User: The target is an archaeal ribonuclease HI family protein.

Target sequence: MISAYSDGGSRGNPGKSAYAIVIVKDGRVVHQHAEFLGTHTNNYAEYRGLISAISKVIELGETDAEFVMDSELVIKQMRGEYKVRSPDMRALHDDAAALASLIPNVRFRNVRRSEEFIPMADSLLNAEMDRNRGARCTLFTVLC

Starting minibinder: MDELAEKFKGRPALQVFFEILEARRRGLSPAPPELTPRERAILERILAREPPEIREEFRRLAQ

Folding the sequences together gives this model.
Amino acid sequence: MISAYSDGGSRGNPGKSAYAIVIVKDGRVVHQHAEFLGTHTNNYAEYRGLISAISKVIELGETDAEFVMDSELVIKQMRGEYKVRSPDMRALHDDAAALASLIPNVRFRNVRRSEEFIPMADSLLNAEMDRNRGARCTLFTVLC
Amino acid sequence: MDELAEKFKGRPALQVFFEILEARRRGLSPAPPELTPRERAILERILAREPPEIREEFRRLAQ
Repeated sequence: MISAYSDGGSRGNPGKSAYAIVIVKDGRVVHQHAEFLGTHTNNYAEYRGLISAISKVIELGETDAEFVMDSELVIKQMRGEYKVRSPDMRALHDDAAALASLIPNVRFRNVRRSEEFIPMADSLLNAEMDRNRGARCTLFTVLC
Repeated sequence: MDELAEKFKGRPALQVFFEILEARRRGLSPAPPELTPRERAILERILAREPPEIREEFRRLAQ
């Protein structure tokens, strides 16, 4: 079984946003990645992180995977326990669900921010955000 | 690799399919290089909601 941790966030809502993923197999980190997203909401960033994690699991060819986040909202939406009403979030949710259906055995699990490999994902996320503070902000400040 | 992923940055599902196909073609994934019928069905559903220019760009880059 492979465990894929993801975290996403923004500084402002909307604001500068990024996600990070940490893929763990047999208690060892086998992949990590972070990506700056530009200006988006917290929920956008969380879904983008989840999609990236699902993509990597598919790429690795794993057939038994769990996806772990500290976002109870996203996990409940992926489990079908809560409806997604925003059209933009519904598109991301439906994409995540469709991609996850390519993996034979999938579980979605919510944990606290301090548990398991979420702190590592959070650290990668913050480092990615810090790299993108930028020596230059645009005169319009929309992307700062 | 990062540059190709950038082309579909606003369309994460298409980015995913592009990256999966590239990994398989390079032998970096254990899966066969061709999409399965299920993968194809999901991809076609995602492409159907995209403008024609995005569909064409995906096909050109995925060759």

Expert: All structures and binding effects here are computed estimates that would need confirming by experiment.

User: What's the binding outcome of P12E?

Expert: A large predicted reduction. In the parent sequence, P12 of helix 2 rests against the target's R48 and I51, whereas the variant cannot be placed reliably. Despite the nearby arginine, a charged glutamate probably suits this spot beside I51 less well than a compact nonpolar ring.

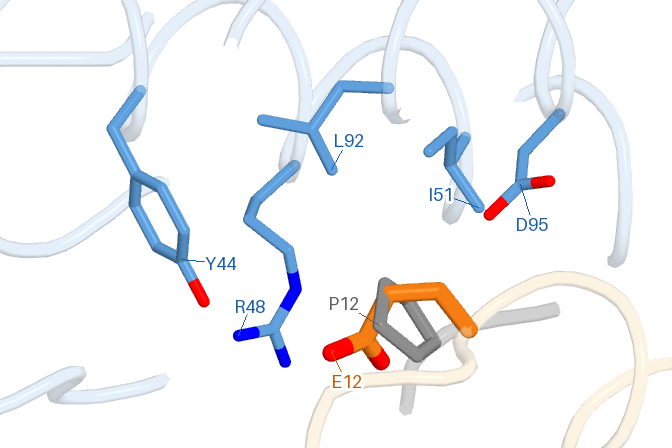
P12E near target R48, I51 and D95, with the old side chain gray, the new one orange and target residues blue. Throughout, dashed lines are the polar contacts of just the one model drawn; a bond that most other predictions lack is treated as absent in the text.

User: How does the variant with V16L and R38E fare against the parent sequence?

Expert: It is predicted to fare worse. Binder V16 in helix 2 touches target S55 and L99, while R38 in helix 3 hydrogen-bonds to target S101 and leans on L102. No dependable arrangement emerges for the variant, and the extra bulk, the charge reversal or both could be responsible.

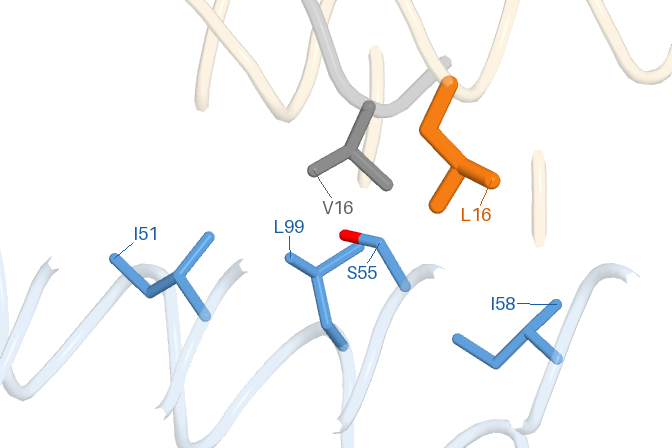
V16L beside target I51, S55, I58 and L99.

User: Choose one label for I42D: beneficial, detrimental, or neutral.

Expert: Strongly detrimental, by prediction. I42 in helix 3 covers the target's A98 and L102, and with aspartate the binder's placement becomes uncertain. A short, charged side chain is probably a poor partner for that hydrophobic patch.

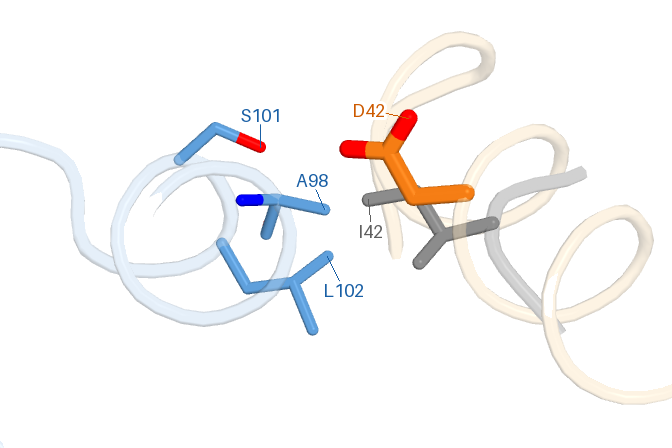
I42D laid onto the earlier design's pose, with target A98, S101 and L102.

User: What happens to binding if we go with I20V and E39F?

Expert: Predicted binding gets much weaker. I20 in helix 2 meets target I58, and E39 in helix 3 lies against target L102. The variant has no trustworthy bound structure. Valine may fall short, or phenylalanine may crowd its neighbor, but the effects cannot be separated.

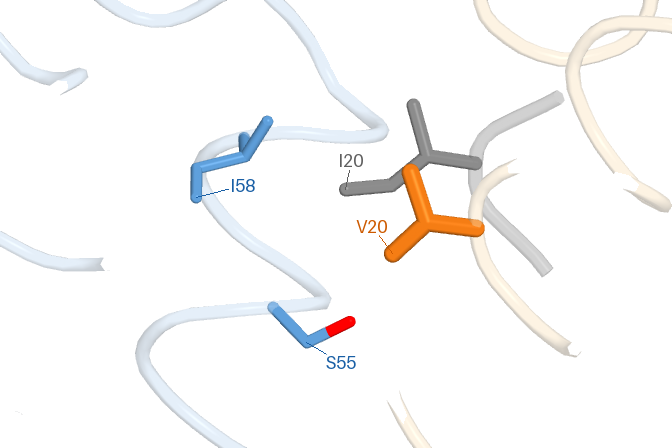
I20V with target S55 and I58.

User: True or false: R49H makes this a weaker binder.

Expert: True, it is predicted to be weaker. R49 in helix 3 forms a salt bridge with target D95, and the variant finds no clear position. Histidine is shorter and mostly uncharged, so it likely cannot sustain that pairing.

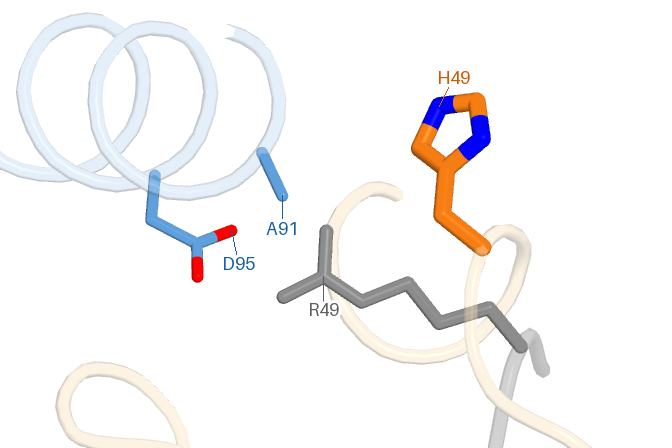
R49H near target A91 and D95.

User: What's the binding outcome of V16K?

Expert: A predicted reduction. Binder V16 nestles against target S55 and L99, but lysine leaves the docking uncertain. Its length and charge may both be awkward in this partly nonpolar space.

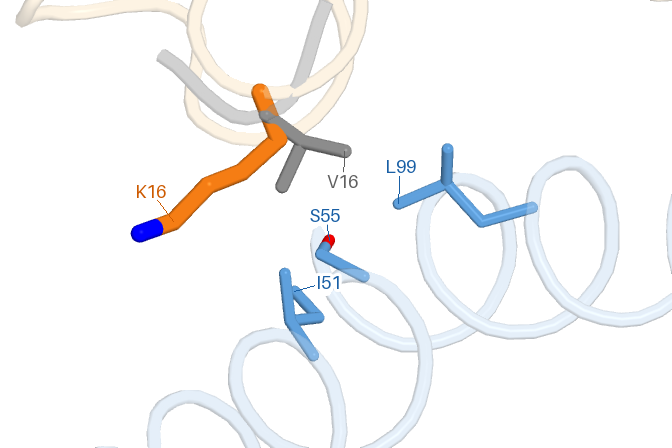
V16K with target I51, S55 and L99.

User: How does R49I compare with the parent sequence?

Expert: It fares far worse in the predictions. Isoleucine cannot form arginine's salt bridge to target D95, and no reliable complex results. Together with R49H, this suggests the position needs a long, positive side chain.

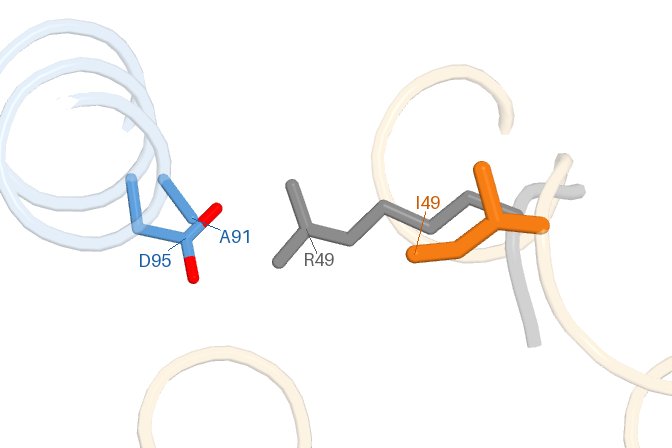
R49I near target A91 and D95.

User: Choose one label for E22V with R38K: beneficial, detrimental, or neutral.

Expert: Beneficial, as computed, so both enter the parent sequence. Position 22 in helix 2 has no lasting target contact before or after. Binder K38 keeps arginine's hydrogen bond to the backbone of target S101 and its packing against S101 and L102, but loses the other hydrogen bond to S101. These contacts don't explain the gain, and neither substitution can be credited alone.

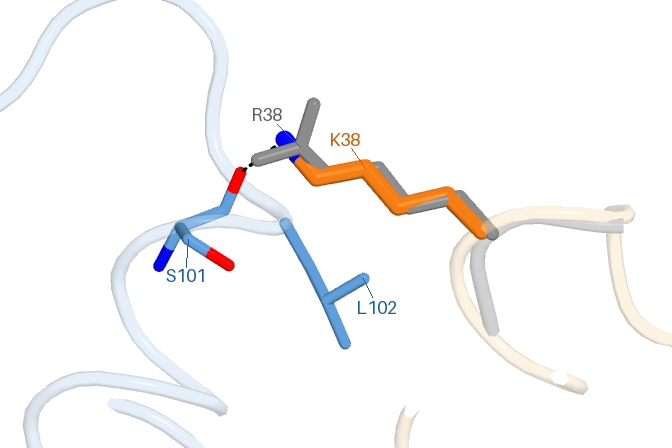
R38K beside target S101 and L102.

User: What happens to binding with E19S?

Expert: It is predicted to improve, and S19 is kept. E19 in helix 2 makes no steady contact, while serine just grazes target E59. Removing a negative charge near that glutamate may ease repulsion.

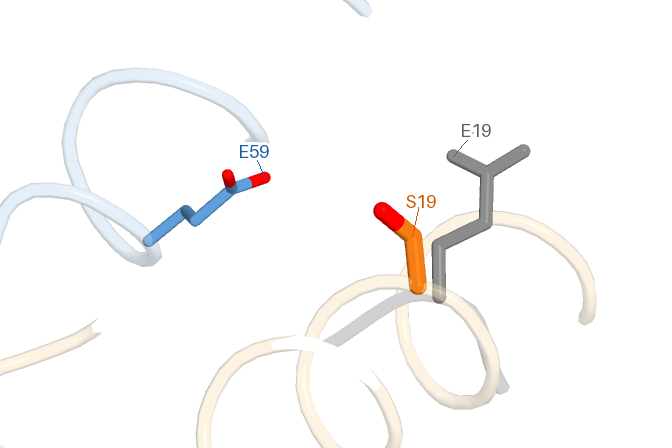
E19S near target E59.

User: True or false: R59E on the binder weakens binding.

Expert: True, modelled binding weakens, so the binder keeps R59. This helix 4 position has no persistent contact with the target in either form, which leaves the loss unexplained.

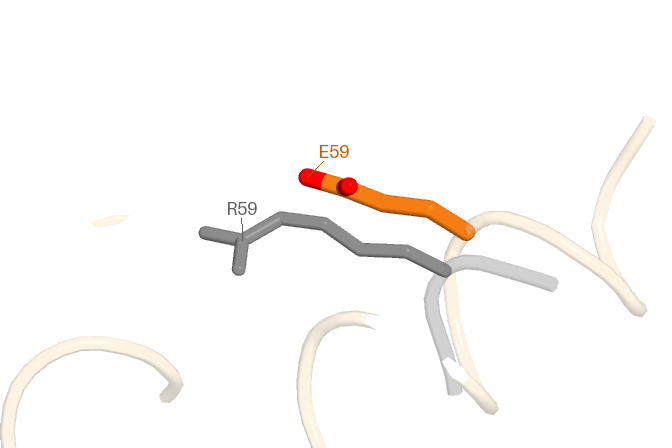
Binder R59E, with no target residue close enough to draw.

User: What's the binding outcome of F58M?

Expert: A predicted improvement, and it is carried forward. Neither phenylalanine nor methionine at this helix 4 position steadily touches the target, so the contacts offer no reason for it.

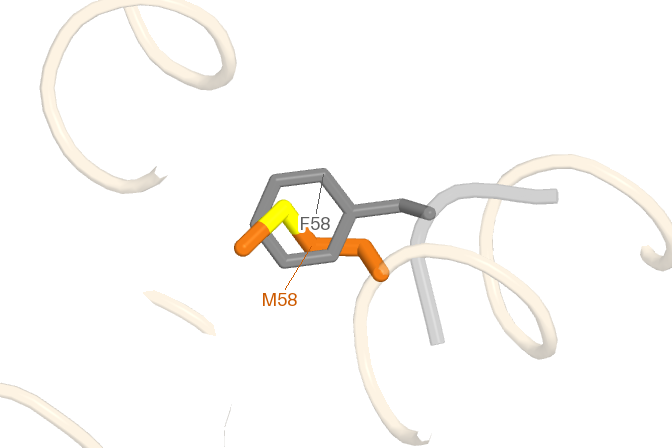
Binder F58M, with no target residue near enough to show.

User: How does the F17M variant fare against the parent sequence?

Expert: Far worse, by prediction. F17 in helix 2 presses against target L99, and methionine still does. The contact alone doesn't account for the drop, though a broad, rigid ring may fill the space better than a flexible chain.

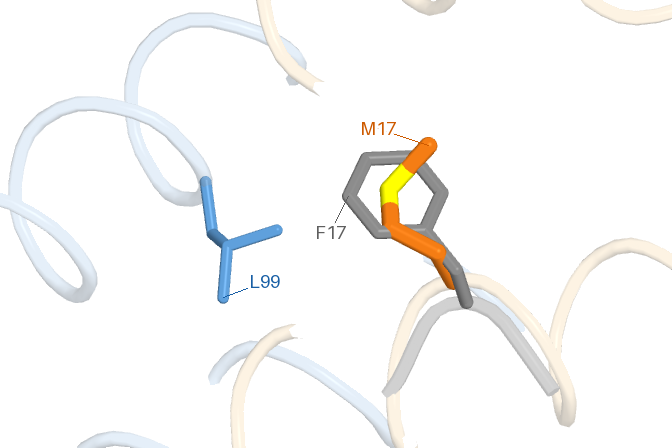
F17M beside target L99.

User: Is I20E with R24V beneficial, detrimental, or neutral?

Expert: Highly detrimental, as modelled. In helix 2, I20 sits against target I58 and R24 only brushes it, while the variant has no convincing placement. A charge facing that hydrophobic residue is a plausible cause, but R24V may contribute.

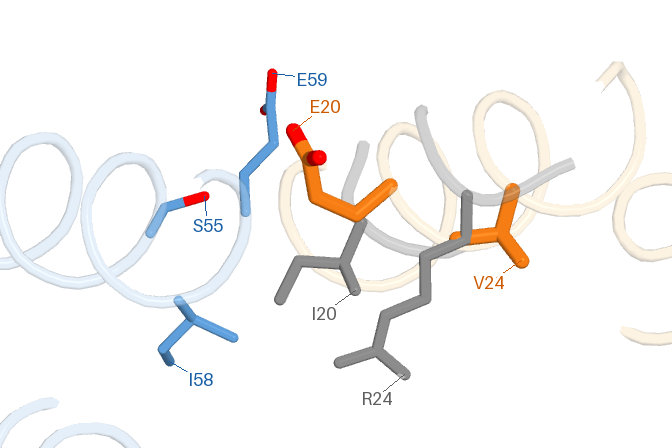
I20E and R24V laid onto the earlier design's pose, with target S55, I58 and E59.

User: What happens to binding if we go with Q15E?

Expert: Computed binding improves, and E15 joins the parent sequence. Q15 in helix 2 scarcely reaches target R48, whereas glutamate forms a salt bridge with it. The side chains are similar in size, so the complementary charge likely supplies the gain.

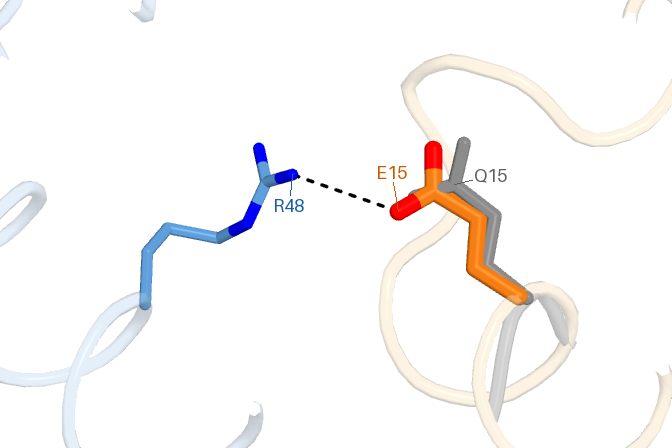
Q15E beside target R48.

User: True or false: A31L together with R59E makes a weaker binder.

Expert: False; predicted binding barely shifts, and the parent sequence stays. In the binder's loop, leucine reaches target G61 where alanine had no regular contact. Binder position 59 still has no steady partner on the target.

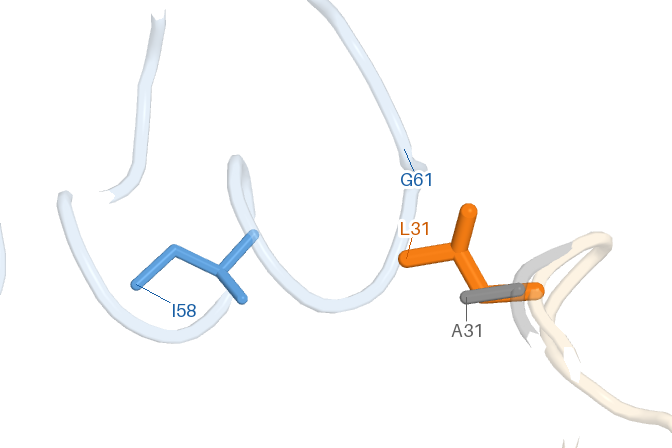
A31L near target I58 and G61.

User: What's the binding outcome of A31L alone?

Expert: No meaningful predicted shift, so A31 remains. Leucine again gains a contact with target G61, apparently to little effect. The comparison also suggests that R59E costs little alongside L31 in this sequence, despite its earlier result.

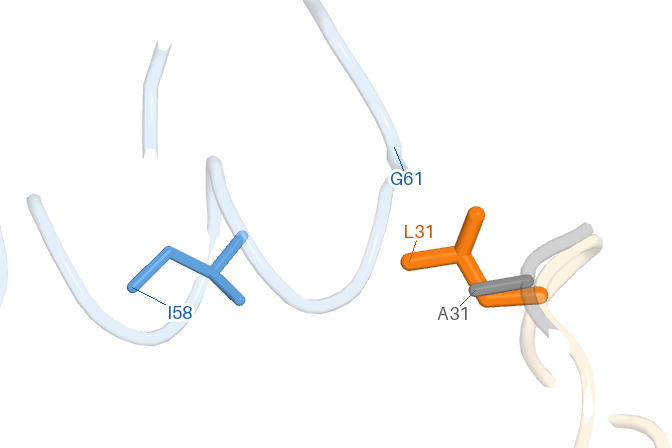
A31L on its own, with target I58 and G61.

User: How does the variant with V16L and A23S compare with the parent sequence?

Expert: It is predicted to fare far worse. Binder L16 keeps target S55 but trades L99 for I58 and E59, while S23, also in helix 2, loses alanine's contact with target E59.

The whole binder shifts. Its E15 loses the salt bridge to target R48, F17 leaves target L99, and A13 moves from target D95 to L99. A new hydrogen bond from the binder's G10 backbone to target R48, and packing of R49 against target A91, evidently don't compensate. Leucine's bulk may drive the movement, but its effect isn't isolated.

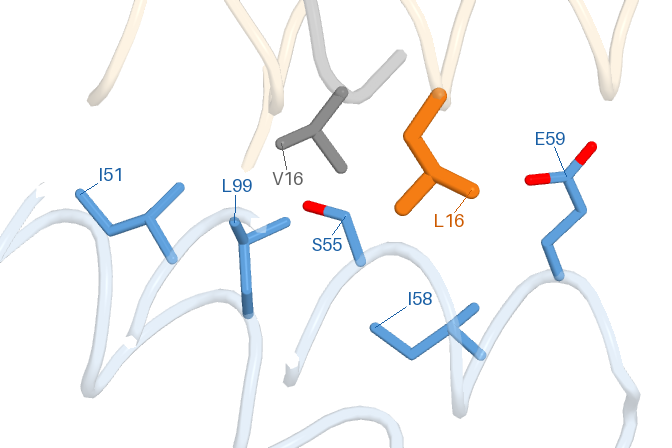
V16L among target I51, S55, I58, E59 and L99.

User: Choose one label for S19A with I42E: beneficial, detrimental, or neutral.

Expert: Strongly detrimental in the predictions. Binder A19 loses serine's faint contact with target S55 and E59, and E42 lies against target A98 and L102 as isoleucine did. As with I42D, charge on that hydrophobic patch is a likely cost, although S19A may share the blame.

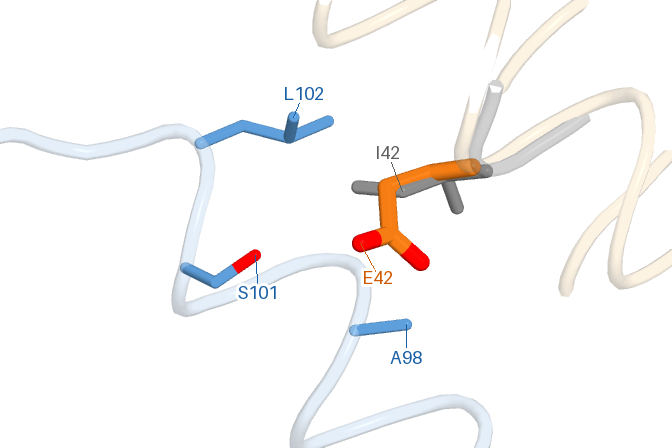
I42E with target A98, S101 and L102.

User: Which design comes out best overall?

Expert: The one carrying Q15E, E19S, E22V, R38K and F58M. It is predicted to bind far better than the starting design, and its interface is modelled with confidence.

Final sequence: MDELAEKFKGRPALEVFFSILVARRRGLSPAPPELTPKERAILERILAREPPEIREEMRRLAQ

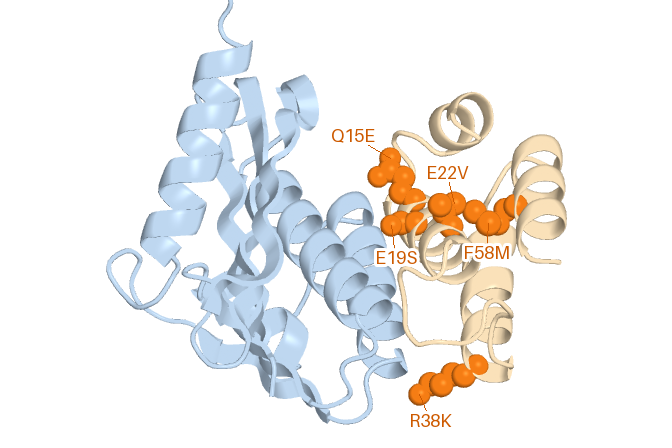
The final complex, with the target pale blue, the binder pale orange and side chains that differ from the start as orange spheres.

User: What does this target want from a binder?

Expert: The predictions favor a closely fitted nonpolar face. Helix 2 supplies P12 against target R48 and I51, a compact V16 against S55 and L99, an aromatic F17 against L99, and I20 against I58, with the small A13 and A23 alongside. Helix 3 adds a hydrophobic I42 over target A98 and L102.

Around that face, they favor complementary polar groups: binder R49 for target D95, E15 for target R48, and a small, neutral S19 near target E59. Binder S29 and K38 hydrogen-bond to the target backbone at E59 and S101, respectively. V22 and M58 belong to the best design but have no clear interface role.

The predictions argue against glutamate at binder position 12, lysine at 16, acidic residues at 42, methionine at 17, and histidine or isoleucine at 49. Leucine at 16 and replacements for I20 also look unfavorable, though that evidence comes only from paired substitutions.